Side-chain swaps in a nanobody against a peptidase C39-like protein

The target is a peptidase C39-like domain-containing protein from Verrucomicrobiota.

Target sequence: MTNDPLTPSQADRKRTLRLALLCIAFTICGSLGYHFYDHWQTRKRAEAEWSRLGPLEPSGGSFQRPRLELDVPLFRQADDRWRNDKLGNTPATLGAEGCAVASAAMVLASYGIDTDPGRLNKLVTDANGYEGQGWLDWDKAAEVTGNIARKVYEDDPSYKLIDQNLARKNPVIVRLRTESGITHFVVIAGKDGLDYLTRDPGAGAAKGLYPLKEFGSKIEKLRFYEKVK

Starting nanobody (both chains are numbered sequentially): QVQLQESGGGLVQAGGSLRLSCAASRSDVLIFKWNWYRQPPGMQRELVATIRTSGGTKYADSVKGRFTISRDRARNTVYLQMNSLKPEDTGVYYCNAKGIDVDTLETYYYWGQGTQVTVSS

The predicted pose of the binder on its target:
């Protein structure tokens, strides 16, 4: 006997229950919509920062686990074998100002090229591959070592560019700056969590492979090669 | 594939001005270096100006102070403003771009078809 029409009080209760359920459903949908919007915005901002070109903090980008270490040889720019060698036709020496050519030598050697800072510097010097006060022509460094490598990039960094190279086991060269305003080049040769790991041809050579944040500089510029042979 | 389209060439009297434009057809490749080259009649192609993503510029000595390279990142377009034009600036002007796919790290090197610039005396 379920066909009896609802009393006015029963109809009001059913209508009130339906409205209450609709309000609850609307509130849940509104809350879920807001959470999705907030999550989407947060992801878009994180992606934009990962892809942003410009100076970077020395830690960031994708989280790296397990610890990544690339097999990049360490060359000290102040090694007795080459520290007194001049950069091109300048008074600048490899030991004092040769972090660029030393960093290039480390990357090129990691590709299996038989070179070091002293021999690379001589080849680059003989090919007129220094400009101004001893600024390395990064293309020339690859050319004088048989075009086994090619310079791919020389401009502003992004975390995405660095992380994509590390995912391919390819080291990159970054420009840093001391508090006194002097530029310095090092090789990023790994990552642990958010921390980039570096081979430093300068005073930091004694640290071996160390977290780049310990240098205390932003990453200002990025260069990387690729092995083509 | 990126295609580069130059525009803005033409005939101008000495002392006049032209503005060249070069637009790239793709947005999925990071173009990080733009160049303008020119080829004078009967001569080899020569670099005129360069601009990098950082905004750094470089000019040939023969155009320094008269030409300005600039870009519009939003439009993926580079410009060459040419002032105080001389007859020796006559030639075909080529846009050139170096790019990288940031996901694959593959590189691209593109040339436009060229635009004629003629400077009458």
């Amino acid at each position: 006997m379920t066909n009896d029409p609802l009393t006015p009080s029963q109809a009001d209760r059913k209508r009130t229950l339906r409205l209450a359920l609709l309000c609850i459903a609307f509130t849940i949908c509104g809350s879920l919509g807001y959470h999705f919007y907030d999550h989407w915005q947060t992801r878009k901002r994180a992606e934009a920062e990962w892809s942003r070109l410009g100076p970077l903090e020395p830690s960031g980008g994708s989280f790296q686990r397990p610890r990544l270490e690339l097999d990049v040889p360490l060359f000290r720019q102040a090694d007795d074998r080459w520290r007194n060698d001049k950069l091109g036709n300048t008074p600048a020496t490899l030991g004092a100002e040769g972090c660029a050519v030393a960093s290039a030598a480390m990357v090129l050697a990691s590709y299996g090229i038989d070179t070091d800072p002293g021999r690379l510097n001589k080849l680059v010097t003989d090919a007129n591959g220094y400009e101004g006060q001893g600024w390395l022509d990064w293309d020339k460094a690859a050319e004088v070592t048989g075009n086994i490598a090619r310079k791919v990039y020389e401009d502003d960094p992004s975390y995405k560019l660095i992380d994509q190279n590390l995912a391919r086991k390819n080291p990159v060269i970054v420009r840093l700056r001391t508090e006194s305003g002097i530029t310095h080049f090092v090789v990023i040769a790994g990552k642990d969590g958010l921390d980039y790991l570096t081979r430093d041809p300068g005073a930091g050579a004694a640290k071996g492979l160390y977290p780049l944040k310990e240098f205390g500089s932003k990453i200002e510029k990025l260069r990387f090669y690729e092995k083509v042979k | 594939q990126v295609q580069l389209q130059e525009s803005g060439g033409g005939l101008v009297q000495a002392g006049g001005s032209l503005r060249l434009s070069c637009a790239a057809s793709r947005s999925d490749v990071l173009i990080f270096k733009w160049n303008w080259y020119r080829q004078p009649p009967g001569m080899q192609r020569e670099l005129v100006a360069t601009i990098r993503t950082s905004g750094g510029t470089k000019y040939a000595d023969s155009v320094k102070g008269r030409f300005t390279i600039s870009r519009d990142r939003a439009r993926n377009t580079v410009y060459l403003q040419m002032n105080s034009l001389k007859p020796e600036d006559t030639g075909v002007y080529y846009c050139n771009a170096k790019g990288i796919d940031v996901d694959t790290l593959e590189t691209y090197y593109y040339w436009g078809q060229g635009t004629q610039v003629t400077v009458s005396s």

All structures and outcomes here are model predictions, and none has been checked by experiment.

1. The first step, T107V in the nanobody's CDR3, leaves predicted affinity about the same. Threonine hydrogen-bonds to target R150, whereas the similarly sized but nonpolar valine rests against target V152. One contact seems to make up for the other, and the starting design remains the incumbent, the best so far.

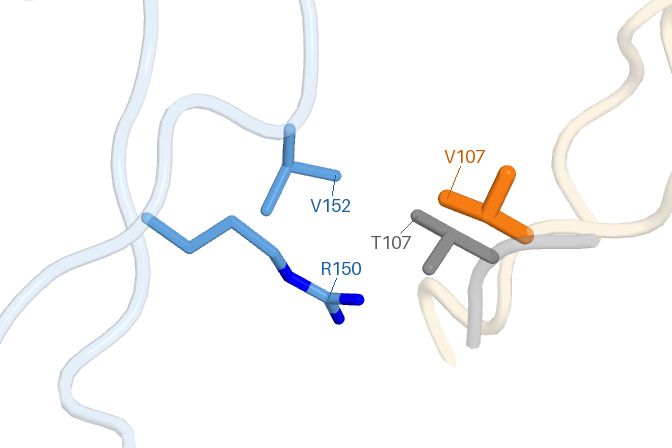
T107V near target R150 and V152, with the old side chain gray, the new one orange and target residues blue. Throughout, dashed lines are the polar contacts of just the one model drawn; a bond that most other predictions lack is treated as absent in the text.

2. With L30M/T53K, predicted affinity decreases sharply. In the incumbent, CDR1's L30 touches target L53, and CDR2's T53 makes a backbone hydrogen bond to target D155. The variant cannot be placed reliably, so neither longer side chain can be singled out. Both swaps are dropped.

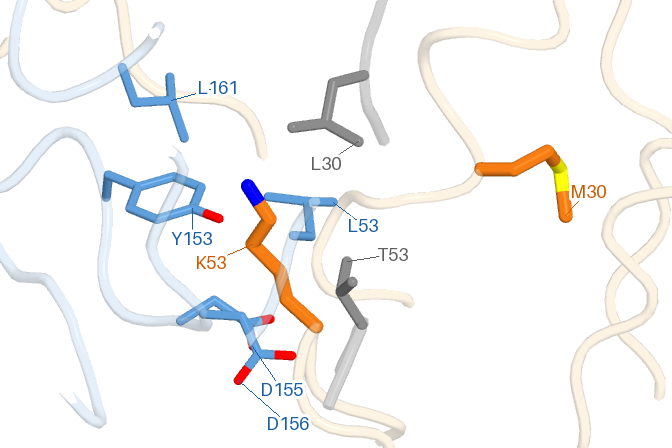
L30M/T53K laid onto the incumbent's pose, near target L53, D155 and D156.

3. F32L/R52F brings a large decrease in predicted affinity and is discarded. CDR1's F32 lies against target Y153, while CDR2's R52 hydrogen-bonds to the backbone of target E154. Leucine lacks the ring and phenylalanine lacks the hydrogen-bonding side chain, so either loss could matter, but the variant's binding mode is too uncertain to tell.

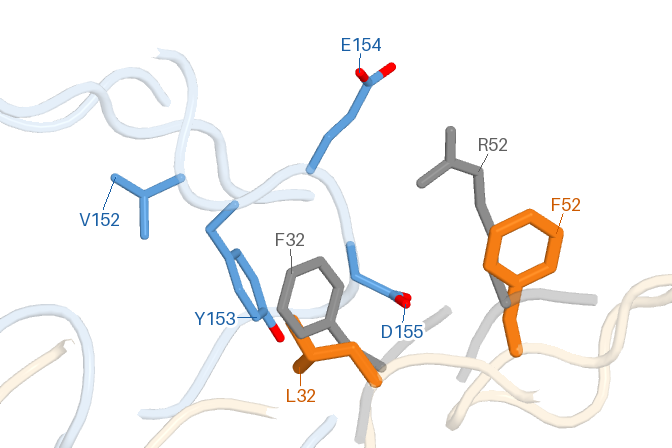
F32L/R52F beside target Y153, E154 and D155.

4. Predicted affinity increases with F32Y. The ring keeps its contact with target Y153 and now reaches D155, which also gains salt bridges from nanobody K33 and R52. R52 exchanges a like-charged neighbor, target K151, for another, K221, and the hydrogen bonds from R52 and nanobody T53 are lost. A ring with a polar tip plausibly suits this meeting of aromatic and acidic surfaces. F32Y becomes the incumbent.

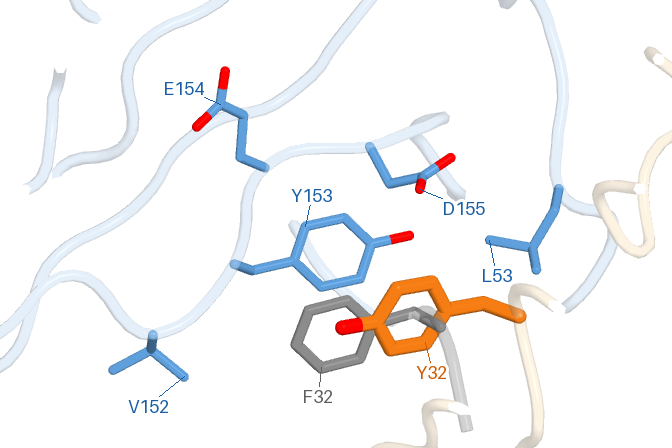
F32Y beside target Y153, E154 and D155.

5. Y32F/V102N decreases predicted affinity steeply, and the incumbent stands. The model finds no dependable arrangement for this variant, which amounts to the starting design plus V102N. That comparison implicates the asparagine: CDR3's V102 sits against target K160, whose long hydrocarbon stem may suit a nonpolar partner better than an amide.

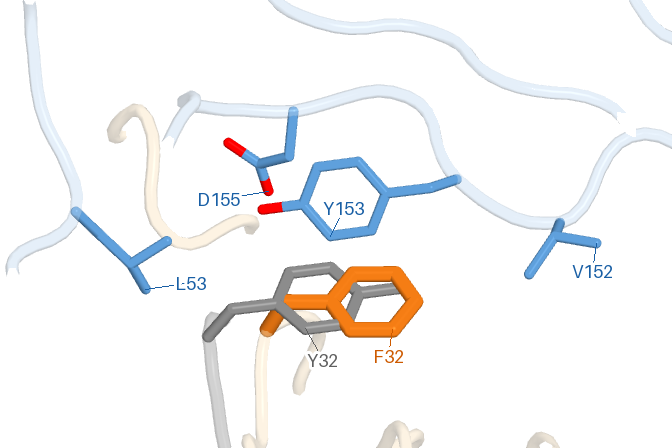
Y32F, one swap of the pair, near target Y153 and D155.

6. V102T alone decreases predicted affinity and is not kept. Threonine touches target K160 and L161, but the nanobody shifts. Its Y32 gains a hydrogen bond to the target's V152 backbone and its D103 a salt bridge to K160, while the salt bridges to target D155 disappear. Since threonine nearly matches valine in shape, polarity is the likely problem.

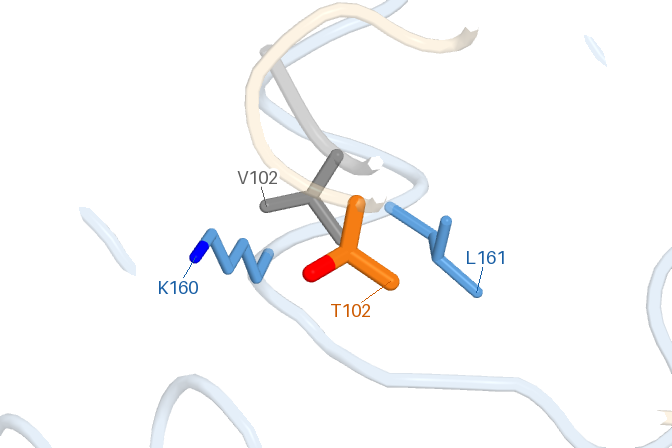
V102T beside target K160 and L161.

7. A large decrease in predicted affinity follows K33R/I100Y, so neither swap is retained. In the incumbent, CDR1's K33 pairs with target D155, and CDR3's I100 nestles among target Y153, L161 and F224. Arginine preserves the charge, while tyrosine may crowd that hydrophobic patch. With no trustworthy model of the complex, the cause stays open.

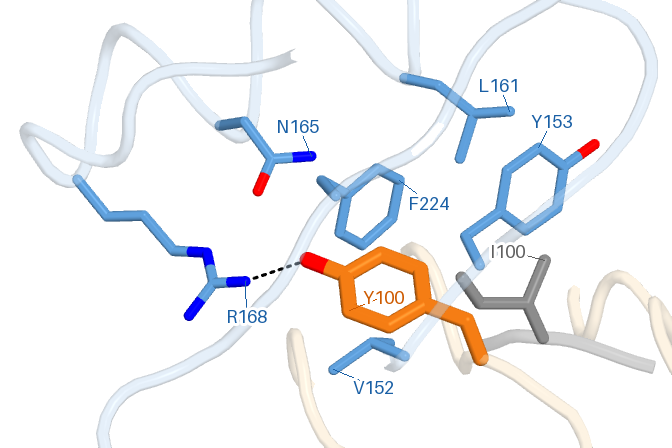
I100Y, one swap of the pair, among target Y153, L161 and F224.

8. T107R makes little difference to predicted affinity. Arginine keeps the contact that threonine has with target V152 in the incumbent and adds a hydrogen bond to the target's K151 backbone. It also brings positive charge close to target R150, which may cancel the gain. T107 stays.

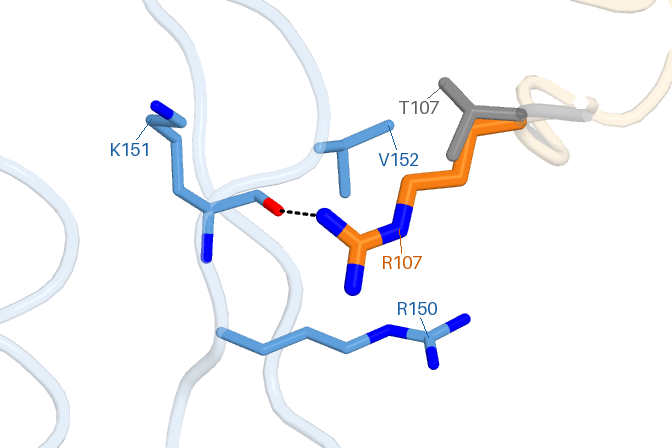
T107R beside target R150, K151 and V152.

9. For Y32R/D103A, predicted affinity decreases greatly. The pair removes the ring lying against target Y153 and D155 and trims CDR3's D103, which makes a backbone hydrogen bond to target R168. Alanine could in principle keep that bond, but the variant's placement is unresolved and the effects cannot be separated. The incumbent is unchanged.

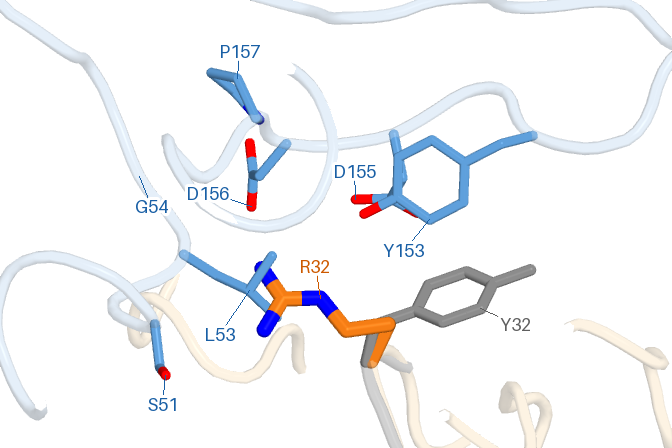
Y32R, one swap of the pair, laid onto the incumbent's pose near target Y153, D155 and D156.

10. Y32H decreases predicted affinity and is set aside. Histidine still touches target Y153 and D155, but the nanobody moves, and its K33 and R52 lose their salt bridges to D155. A smaller, more polar ring may fill this site less well than tyrosine.

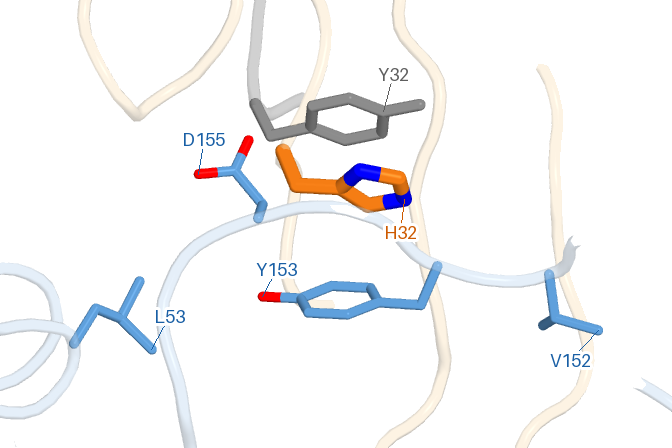
Y32H beside target Y153 and D155.

11. Predicted affinity decreases heavily with I100Y/D103E, which is also dropped. Glutamate lengthens the acidic residue beside target R168, and tyrosine again replaces the isoleucine against target Y153, L161 and F224. No convincing complex emerges. The shared swap with step 7 casts suspicion on I100Y without isolating it.

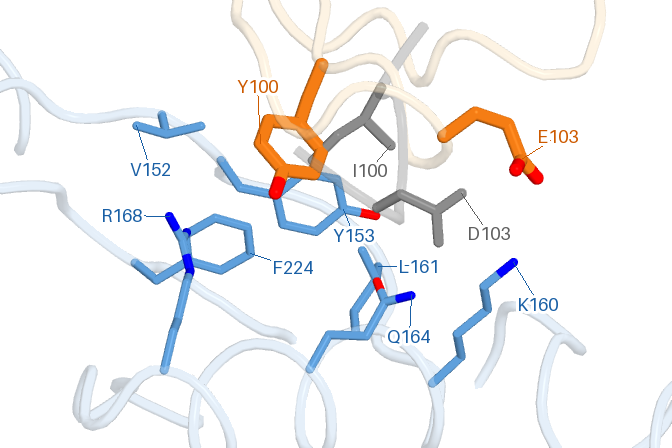
I100Y/D103E near target Y153, L161, R168 and F224.

12. T53V/I100V produces a steep decrease in predicted affinity, leaving the incumbent in place. Nanobody T53, which touches target L53, loses its hydroxyl, and nanobody I100 loses a carbon from its hydrophobic contact. These swaps look conservative, yet the model cannot settle on a binding mode, and contacts do not show which is responsible.

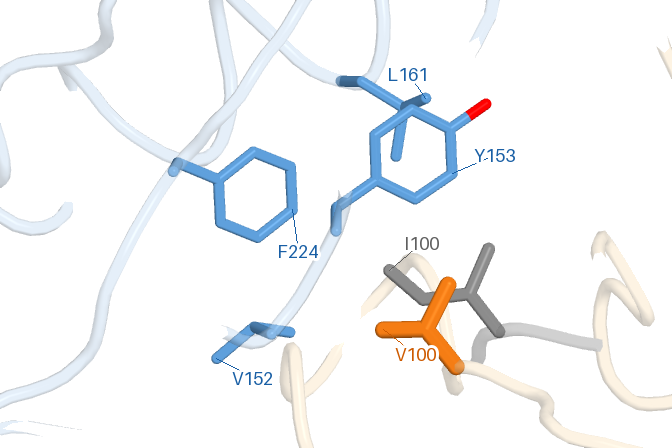
I100V, one swap of the pair, among target Y153, L161 and F224.

13. With L30I/L105F, predicted affinity decreases, and both leucines are kept. Isoleucine still meets target L53, and phenylalanine in CDR3 touches the same target residues as L105: Q164, N165, R168 and F224. The unchanged partners do not explain the loss, though either new shape might fit less comfortably.

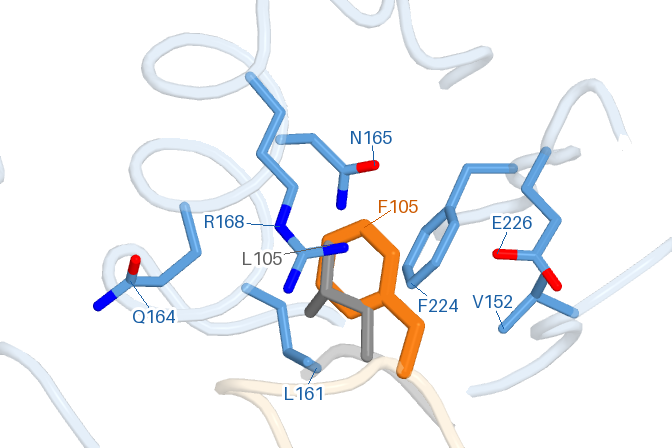
L105F, one swap of the pair, beside target Q164, N165, R168 and F224.

14. Y32S/T53V decreases predicted affinity by a wide margin and goes no further. Serine offers a hydroxyl but no ring to cover target Y153, and valine again replaces the threonine next to target L53. Lost aromatic contact is a plausible cause, although the second swap and an unreliable placement prevent a firm conclusion.

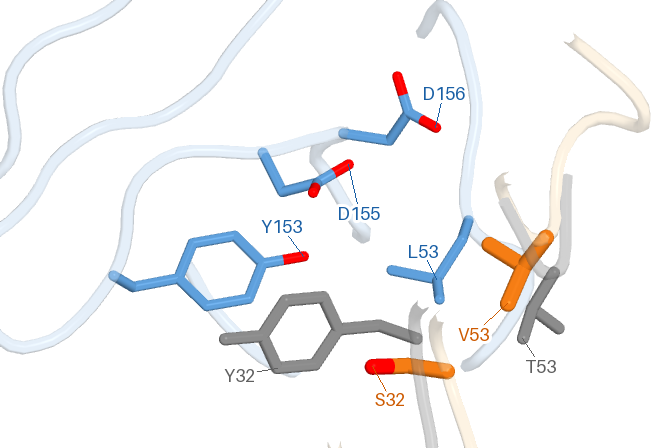
Y32S/T53V laid onto the incumbent's pose, near target L53, Y153 and D155.

15. Y32F/I100V leads to a large decrease in predicted affinity, and the incumbent holds. This variant is the starting design plus I100V, yet it has no well-defined interface. The comparison suggests that valine is too short to fill the space against target Y153 and F224, which would also fit step 12.

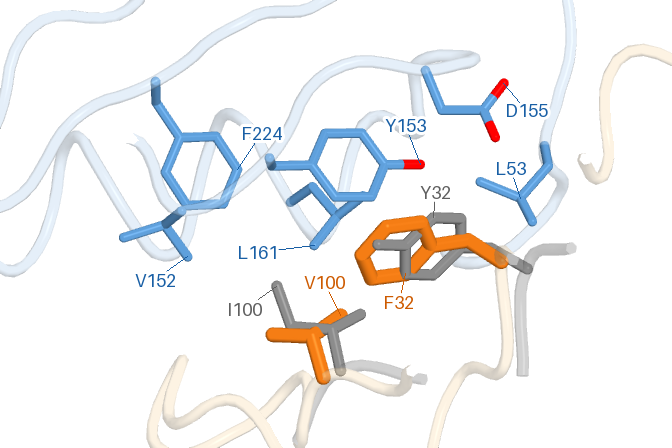
Y32F/I100V near target Y153, D155, L161 and F224.

16. Predicted affinity holds roughly steady with D103T. Threonine keeps the backbone hydrogen bond to target R168, suggesting that the loop's path matters more here than its negative charge. With no clear gain, D103 stays.

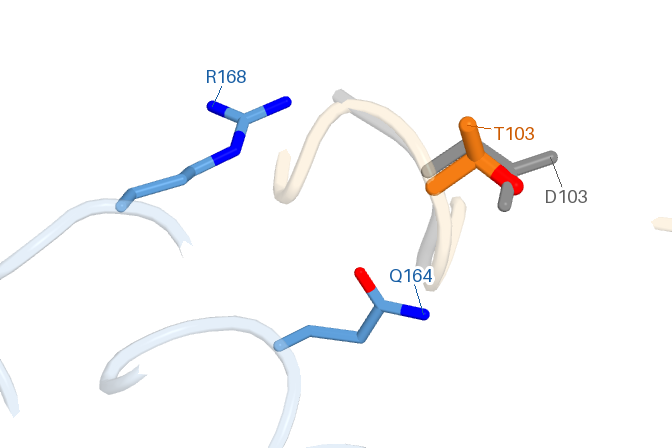
D103T beside target Q164 and R168.

17. Y32W/T53N increases predicted affinity. Tryptophan spans target Y153, E154 and D155, extending tyrosine's footprint. Asparagine makes a backbone hydrogen bond to D155 where threonine touched target L53, and nanobody S54 gains such a bond too. Nanobody K33 and R52 give up their salt bridges to D155, and R52 pairs with target E154 instead, moving from near target K221 to near K151. Broader ring contact and the new bonds may outweigh the losses, but neither swap can be credited alone. Both are carried forward.

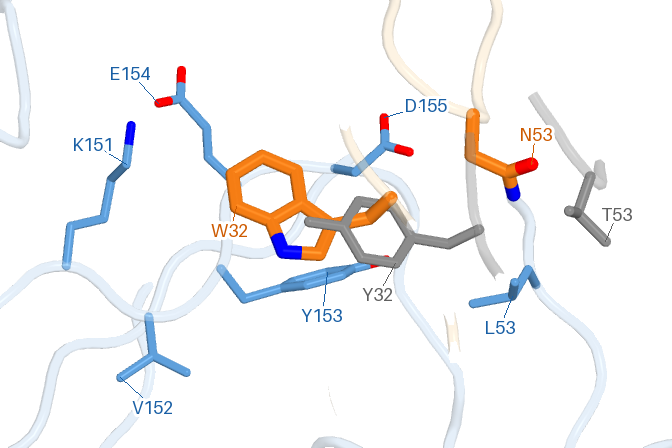
Y32W/T53N near target L53, Y153, E154 and D155.

The design from step 17 is the best overall. It differs from the start by F32W/T53N, with a large increase in predicted affinity and a confidently modelled interface.

Final nanobody: QVQLQESGGGLVQAGGSLRLSCAASRSDVLIWKWNWYRQPPGMQRELVATIRNSGGTKYADSVKGRFTISRDRARNTVYLQMNSLKPEDTGVYYCNAKGIDVDTLETYYYWGQGTQVTVSS

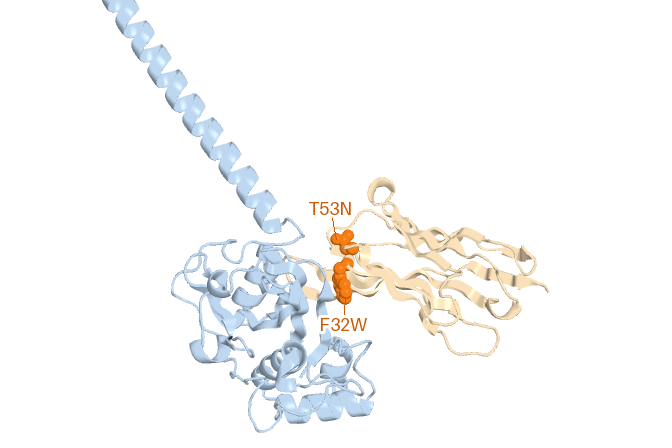
The final complex, with the target pale blue, the nanobody pale orange and the side chains that differ from the start as orange spheres.

Against this target, the predictions favor a large aromatic residue at nanobody position 32, covering the target strand from Y153 to D155: tyrosine, or tryptophan together with N53. Beside it, CDR2 supplies polar partners, with R52 meeting target E154 and the backbones of N53 and S54 bonding to target D155. Salt bridges to D155 itself appear dispensable.

In CDR3, the predictions favor isoleucine at 100 against target Y153 and F224, and valine at 102 against target K160 and L161. Leucines remain at nanobody position 105, along target Q164, N165 and R168, and at 30, against target L53. Position 103 accepts aspartate or threonine while its backbone bonds to target R168, and 107 accepts threonine, valine or arginine. The swaps to avoid are a polar residue at 102, a shorter one at 100 and histidine at 32. Tyrosine at 100 and nonaromatic residues at 32 also look unfavorable, though that evidence comes only from paired swaps.